# Nanobody edits against a Bradyrhizobium thioesterase

The target is a thioesterase from Bradyrhizobium.

Target sequence: MPTLELSTAWLDFNGHLTERRFLQLCGSGTEYLLSHLGIGNEYRGRGSFYTLETHLSHLGELHAGDRVVVTTQVLSADEKRLHLFHVIRREFAEKPAATGEQMLIHVDAPTGRSAPVQGMVRERIQELAELHAHLPLPMQAGAGIRMRLSRTPTSATTREQVSR

Starting nanobody, numbered sequentially along the chain: QVQLVESGGGLVQAGGSLRLSCTASGRSISLISVAWFRQAPGKERDRVSAIDGNGGSTWYHDSVKGRFTISRDNAKNTVYLQMNSLKPEDTAVYYCAALPLVGLGNEGTYSYWGQGTQVTVSS

Predicted starting complex, target first:
Amino acid sequence: MPTLELSTAWLDFNGHLTERRFLQLCGSGTEYLLSHLGIGNEYRGRGSFYTLETHLSHLGELHAGDRVVVTTQVLSADEKRLHLFHVIRREFAEKPAATGEQMLIHVDAPTGRSAPVQGMVRERIQELAELHAHLPLPMQAGAGIRMRLSRTPTSATTREQVSR
Amino acid sequence: QVQLVESGGGLVQAGGSLRLSCTASGRSISLISVAWFRQAPGKERDRVSAIDGNGGSTWYHDSVKGRFTISRDNAKNTVYLQMNSLKPEDTAVYYCAALPLVGLGNEGTYSYWGQGTQVTVSS
């Protein structure tokens, strides 16, 4: 994935990168990884991956004219899920500016339903996951939103507790 | 996990050319980003060029852009640095390094290192 230069069109009125642009940078990393695996190439017409959830951590500021790099680690994978962790850094900075953790699911093109990955793409995912299993787990990996909101008690509280 | 061996360094006159090779063993580099670094005496080690696992992306430091070309041959498990129009300022030990992540990363992300090869450019 090439180094990206941040445009002034991506900034808010304070000169900071907007939150949606951090998601766009993670999406560029995901798209690059999927192309690496053969999605949209050898795998055309068989299926693709869709994002189930993304968790972003904003660790530092980015500004117009900054050049950034994105790296992607496979944290885990099974027959149809792909668990990714993106790190966004300024080109020469040691500390990350942002991280993005994503869960993807494989969808079979003929049926439109989730299904196991097949063929060479399955093999490449397994090889990549094995390669990345030797790497340290990123500090932000597996983190969720930590603050729990207080519940307002009502006479319907029991029904809310049993509905999922 | 991956062992890297550089070759092709040596002495060359200014304006000349050299091709460095980085051959990997122990694992295929087909999914691995590879970079060339250099360190001159008394200076910090800097990344000169990088190439990702399928060759779809390359990076060049501004000081070498247009003169150096990075390439890979995954069948030979080898990455090359073609260095043209060499200058005395290019004199350094050149290191090959690998990053087993998707993307080019930056200098701090490279995990596997070769022993280095000396390049000396005389006036």

All structures and binding effects described here come from computation rather than experiment.

## The helical face and neighboring strand

Step 1 makes R27W in CDR1 and L104D in CDR3, and predicted binding is reduced. W27 rests on the target's helix residue L131, as arginine did. L104 only grazed target M1, whereas D104 forms a backbone hydrogen bond with target V70. In CDR2, however, N54 loses its hydrogen bond to target H36 and S57 lets go of target M1, which may outweigh the gain.

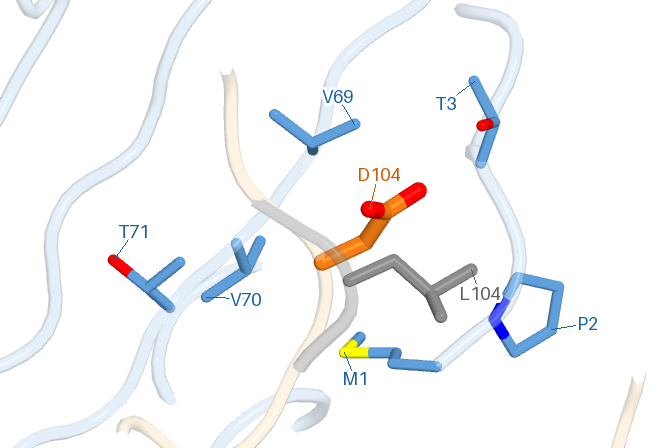
L104D near target M1, V69 and V70, with the old side chain gray, the new one orange and target residues blue. Throughout, dashed lines are the polar contacts of just the one model drawn; only those that persist from model to model count as bonds in the text.

Step 2 pairs I32F in CDR1 with G53D in CDR2 and is computed to be strongly unfavorable. F32 keeps the contact with target L131, and D53, like glycine, hardly reaches target H36. The binder's L31 and V102 both lose their packing against target L128, suggesting that the added bulk keeps the loops from settling on this helix.

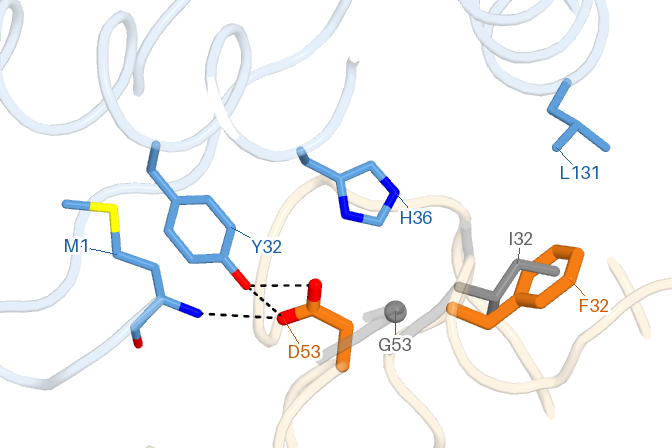
I32F and G53D with target Y32, H36 and L131.

With L101D and L104K in step 3, predicted affinity falls sharply. The model finds no reliable placement for the variant. Binder L101 had lain against target T71, Q73 and L135, so a charge there plausibly removes a useful nonpolar contact, although the lysine may share the blame.

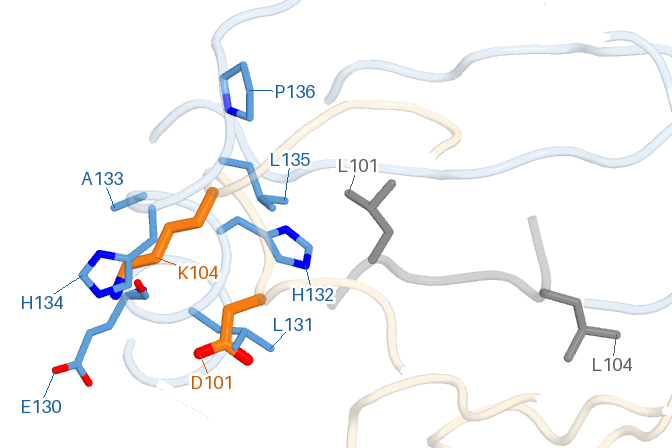
L101D and L104K, with the variant laid onto the earlier design's pose, shown with target L131, H132 and L135.

## CDR2 and the loop around target F92

Step 4 introduces N54T in CDR2 and T109Q in CDR3, and predicted binding is improved. T54 still touches target H36 but gives up the hydrogen bond to it, while Q109 lies against target R89 as threonine did. The gain may lie nearby, where binder N106 now packs against target F92 and hydrogen-bonds to its backbone. Both edits enter the running best.

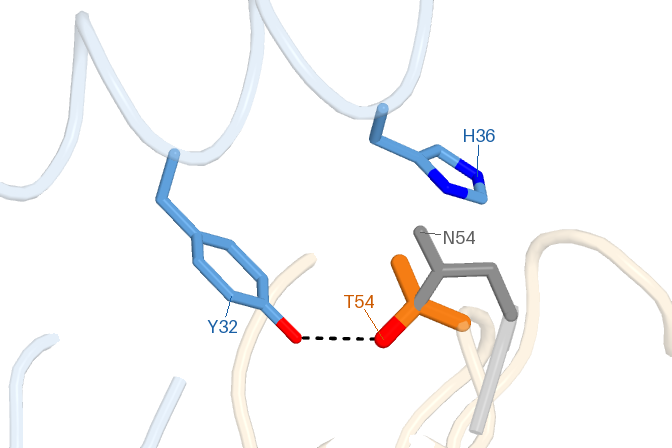
N54T with target Y32 and H36.

In step 5, S57T and N106T are predicted to diminish binding. T57 stays against target M1 and P2, trading a hydrogen bond to the M1 backbone for one to target Y32. Binder N106 had bonded to the backbone of target R90, F92 and A93, but T106 only skims the area. Threonine is shorter and lacks the amide that both donates and accepts hydrogen bonds, a likely reason for the decline.

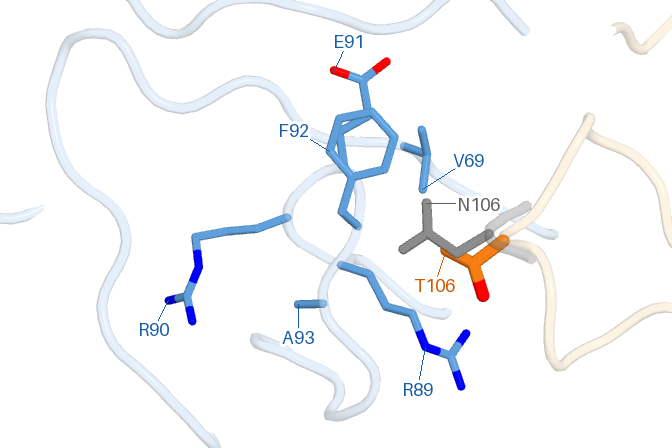
N106T with target R89, R90, F92 and A93.

Step 6, with V102M and N106M, yields a design far less likely to bind, by the model. No dependable pose emerges. Binder V102 had nestled among target Y32, L33 and L128, with its backbone paired to target T72. Methionine may be too long for that site, and at 106 it cannot replace the amide's hydrogen bonds.

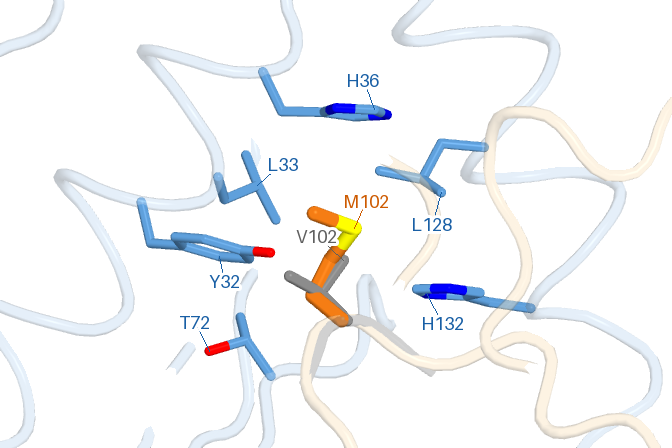
V102M with target Y32, L33, T72 and L128.

Step 7 brings L104M and S111T, both in CDR3, and is predicted to boost binding. M104 only brushes target M1 and P2, and position 111 has no lasting target contact before or after, so the edited residues explain little. The effect may be indirect, since binder D52 gains packing on target Y32 and S57 gains a hydrogen bond to it. The pair is carried forward.

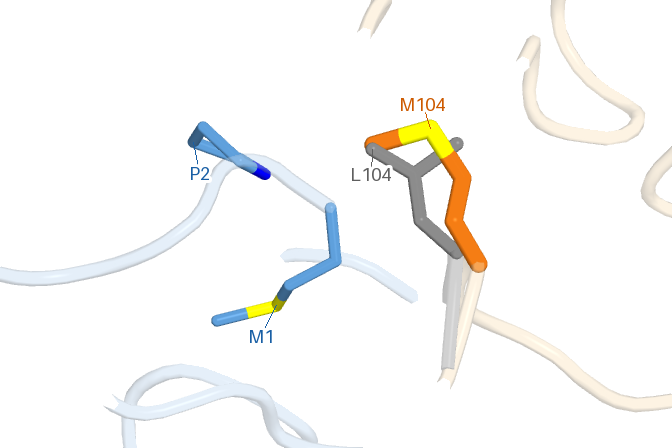
L104M with target M1 and P2.

Step 8 applies S57T and N106T to this new running best, and predicted binding is reduced. T57 touches target M1 and P2 but lacks serine's hydrogen bonds to M1 and Y32. T106 packs against target R89 and E91 without bonding to the loop backbone, and binder W59 loses target F92. The loss of the hydrogen bonds at 106 is common to both tests of this pair.

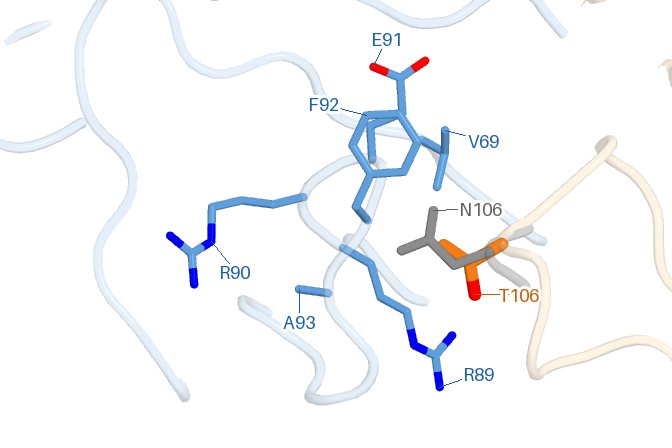
N106T with target R89, R90, E91, F92 and A93.

## The hydrophobic patch and strand edge

For W59Y in CDR2 and V102L in CDR3, step 9, predicted affinity drops steeply. W59 had hydrogen-bonded to target E91 and touched F92, while the smaller tyrosine makes no stable contact. L102 reaches target L33 and H36 as well as Y32 and L128, but its backbone bond to target T72 is gone. A longer side chain may hold the binder's backbone away from the strand.

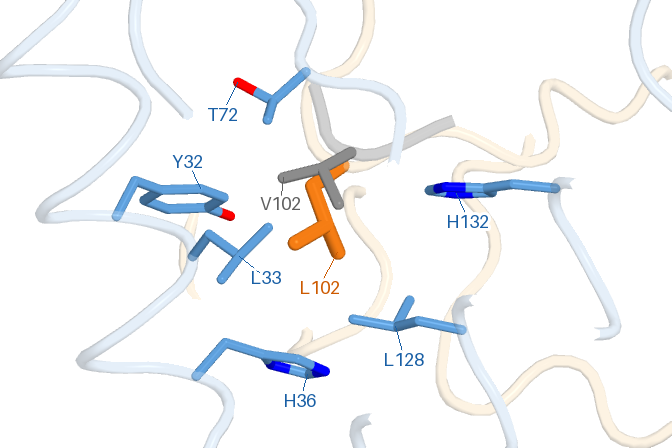
V102L with target Y32, L33, H36, T72 and L128.

Step 10 combines P100S and L101F and is computed to be unfavorable. S100 retains the backbone hydrogen bond to target H132 and touches L135, but loses proline's packing on L131. F101 meets the same target residues as leucine: T71, Q73 and L135. Binder L31 gains target R124, while S57 loses its bond to target Y32. A small polar residue at 100 probably covers the target's leucines less well.

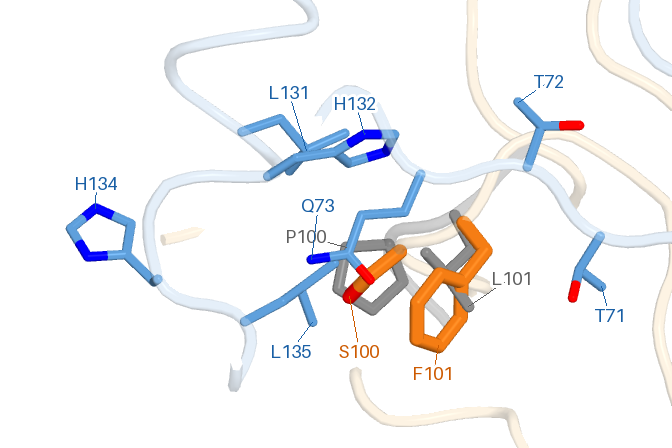
L101F and P100S with target T71, Q73, L131, H132 and L135.

In step 11, R27F and G103L are predicted to diminish binding greatly. F27 remains on target L131. Binder G103 had sat lightly beside target M1, V70 and T71, and leucine now presses on V69 and T71. The pose shifts, breaking the hydrogen bonds from binder D52 to target M1 and from S57 to target Y32. There may be no room for a side chain at 103.

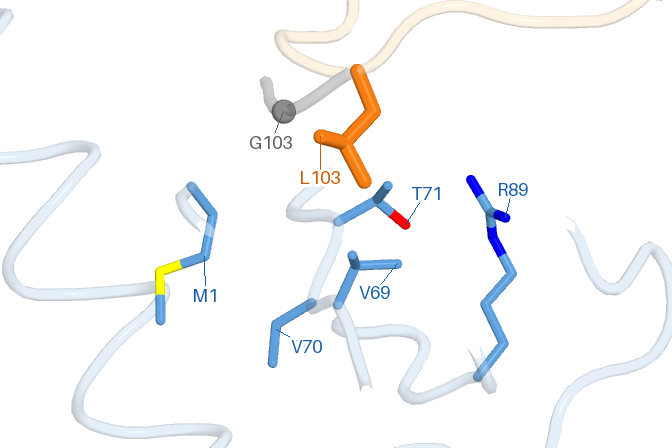
G103L with target M1, V69, V70 and T71.

Step 12 makes T54N and G103V, and predicted binding is much reduced. N54 keeps the contact with target H36 but not threonine's hydrogen bond to Y32. V103 packs against target M1, Y32 and T71. Although binder L101 and V102 gain contacts, S57 loses target M1 and Y32, and W59 loses target F92. Crowding at 103 again offers an explanation.

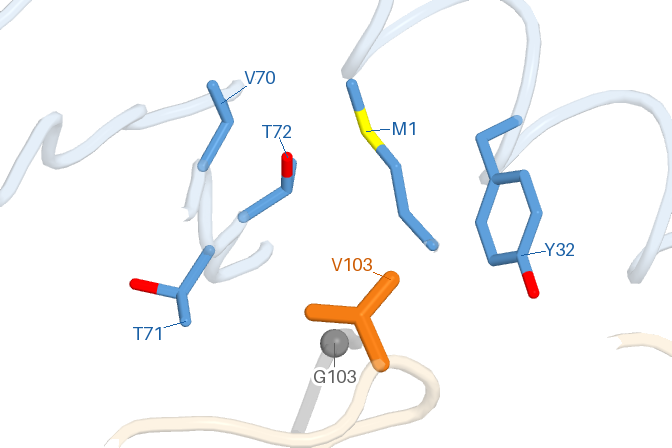
G103V with target M1, Y32 and T71.

## CDR3 between the target's loops and helices

With G105D and N106W, step 13 is much less likely to bind, by the model. Binder G105 barely met the target, whereas D105 packs on T71 and forms a salt bridge with R89. W106 lies against target E91 and F92 without asparagine's backbone hydrogen bonds. Binder R27 also leaves target L131 for a salt bridge with E130. The new charge pairs apparently cannot make up for what is lost.

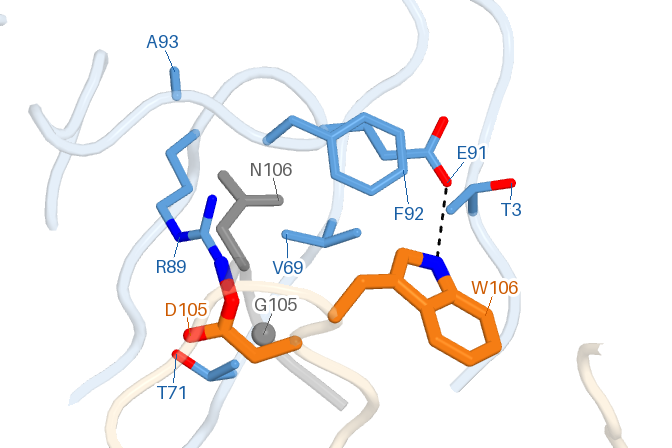
N106W and G105D with target T71, R89, E91 and F92.

Step 14 joins T54N with P100V, and predicted affinity rises. V100 covers both target L131 and L135 while preserving the backbone bond to H132. Binder M104 now packs on target V69 and pairs its backbone with V70, and framework R47 forms a salt bridge with target E91. The losses at binder positions 54, 57 and 59 match those in step 12, which suggests that they can be tolerated. Valine may let CDR3 seat better than rigid proline does, though it is not tested alone. This design becomes the running best.

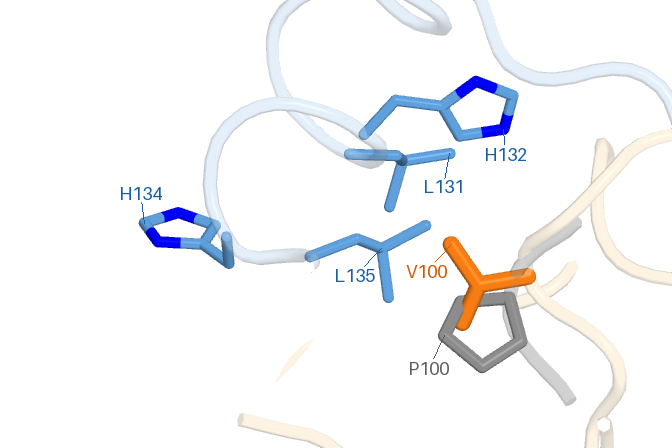
P100V with target L131, H132 and L135.

Step 15 tries N54S and N106W, which are computed to be highly unfavorable. S54 scarcely reaches target H36, where asparagine had packed. W106 leaves the loop around target F92 to pack and hydrogen-bond at M1. The pose shifts, separating binder I32 from target L131 and R47 from target E91. The bulky indole seems a poor substitute for the compact amide.

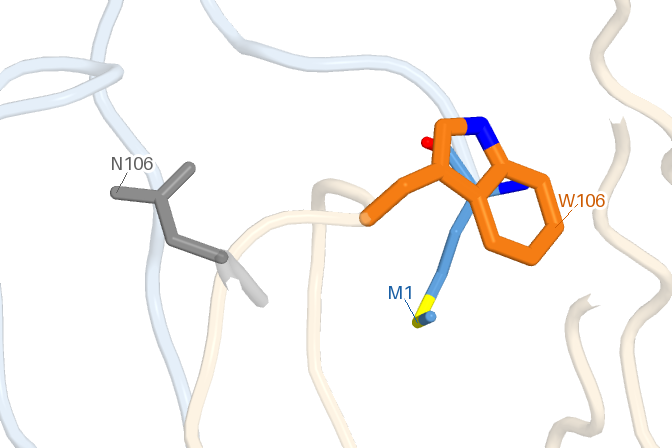
N106W with target M1, the old binder laid onto the new pose.

In step 16, G103V and N106W leave predicted binding far weaker. V103 presses on target T71, and W106 abandons the loop to graze target M1, P2 and T3. As the pose moves, binder R47 loses target E91, M104 loses target V69, and G108 loses its backbone bond to target E94. Either enlarged residue could be displacing CDR3.

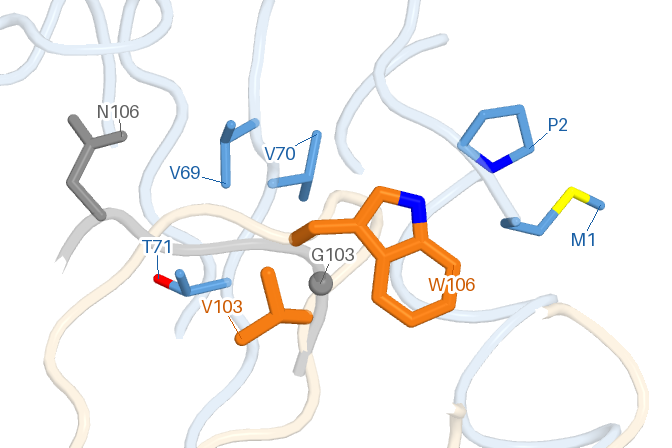
N106W and G103V with target M1, P2 and T71, the old binder laid onto the new pose.

Step 17, L101D with N106Q, is predicted to diminish binding severely. D101 keeps target T71 and hydrogen-bonds to Q73, but loses L135. Q106 still bonds to the backbone of target R90 and F92, though no longer to A93. Binder M104 also loses target V69 and V70. Both a charge beside the target's leucine and an overlong amide could contribute.

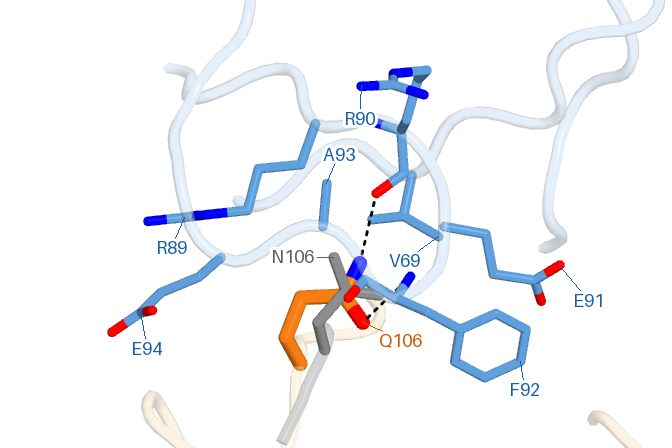
N106Q with target V69, R90, F92 and A93.

Step 18 makes I32V and M104L, and predicted binding is essentially unchanged. The shorter V32 barely reaches target L131. L104 preserves the packing on target V69 and the backbone bond to V70, and adds contact with M1. Binder S57 regains target M1, while N54 loses target H36 and Q109 loses target T71. These changes may roughly cancel, and the running best stays as it is.

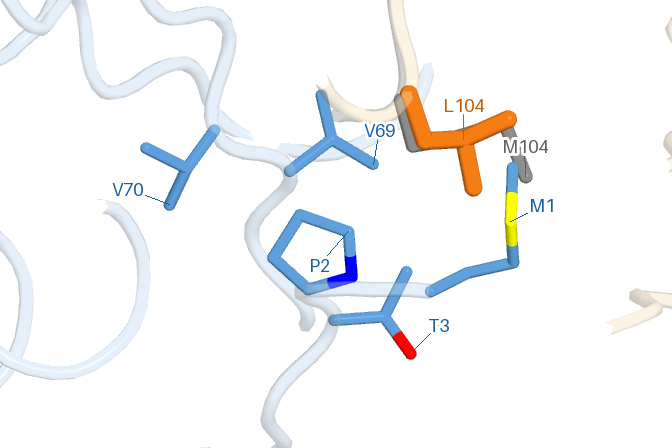
M104L with target M1, V69 and V70.

## The resulting interface

The best design overall is that of step 14. It carries P100V, L104M, T109Q and S111T, with position 54 back to asparagine. Its predicted binding is much improved over the start, and its modelled interface is confident.

Final nanobody: QVQLVESGGGLVQAGGSLRLSCTASGRSISLISVAWFRQAPGKERDRVSAIDGNGGSTWYHDSVKGRFTISRDNAKNTVYLQMNSLKPEDTAVYYCAALVLVGMGNEGQYTYWGQGTQVTVSS

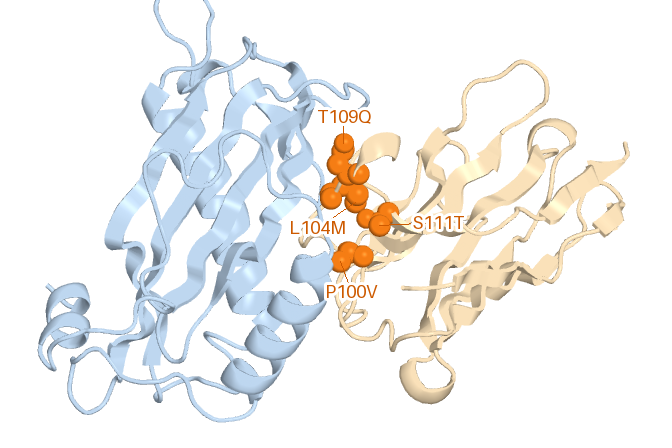
The whole final complex, with the target pale blue, the binder pale orange and side chains that differ from the start as orange spheres.

Because the edits come in pairs, preferences at single positions are inferences. The predictions favor a CDR3 that combines modest nonpolar side chains with backbone pairing along the target's strand. Binder V100 covers target L131 and L135, L101 spans target T71, Q73 and L135, and V102 fits among target Y32, L33 and L128 while bonding to T72. Glycine appears best at 103, and either methionine or leucine seems to suit 104, beside target V69 and V70.

At the loop around target F92, the predictions favor a short amide: every variant that replaces binder N106 fares worse. Binder R47, G108 and Q109 add polar contacts with target E91 and E94. In CDR1, R27, L31 and I32 cover the helix bearing target L128 and L131, while in CDR2, D52 and N54 meet target Y32 and H36.

The predictions argue against charge at 101 or 104, added bulk at 102 or 103, and any gain in salt bridges or packing that costs the hydrogen bonds to the target's backbone.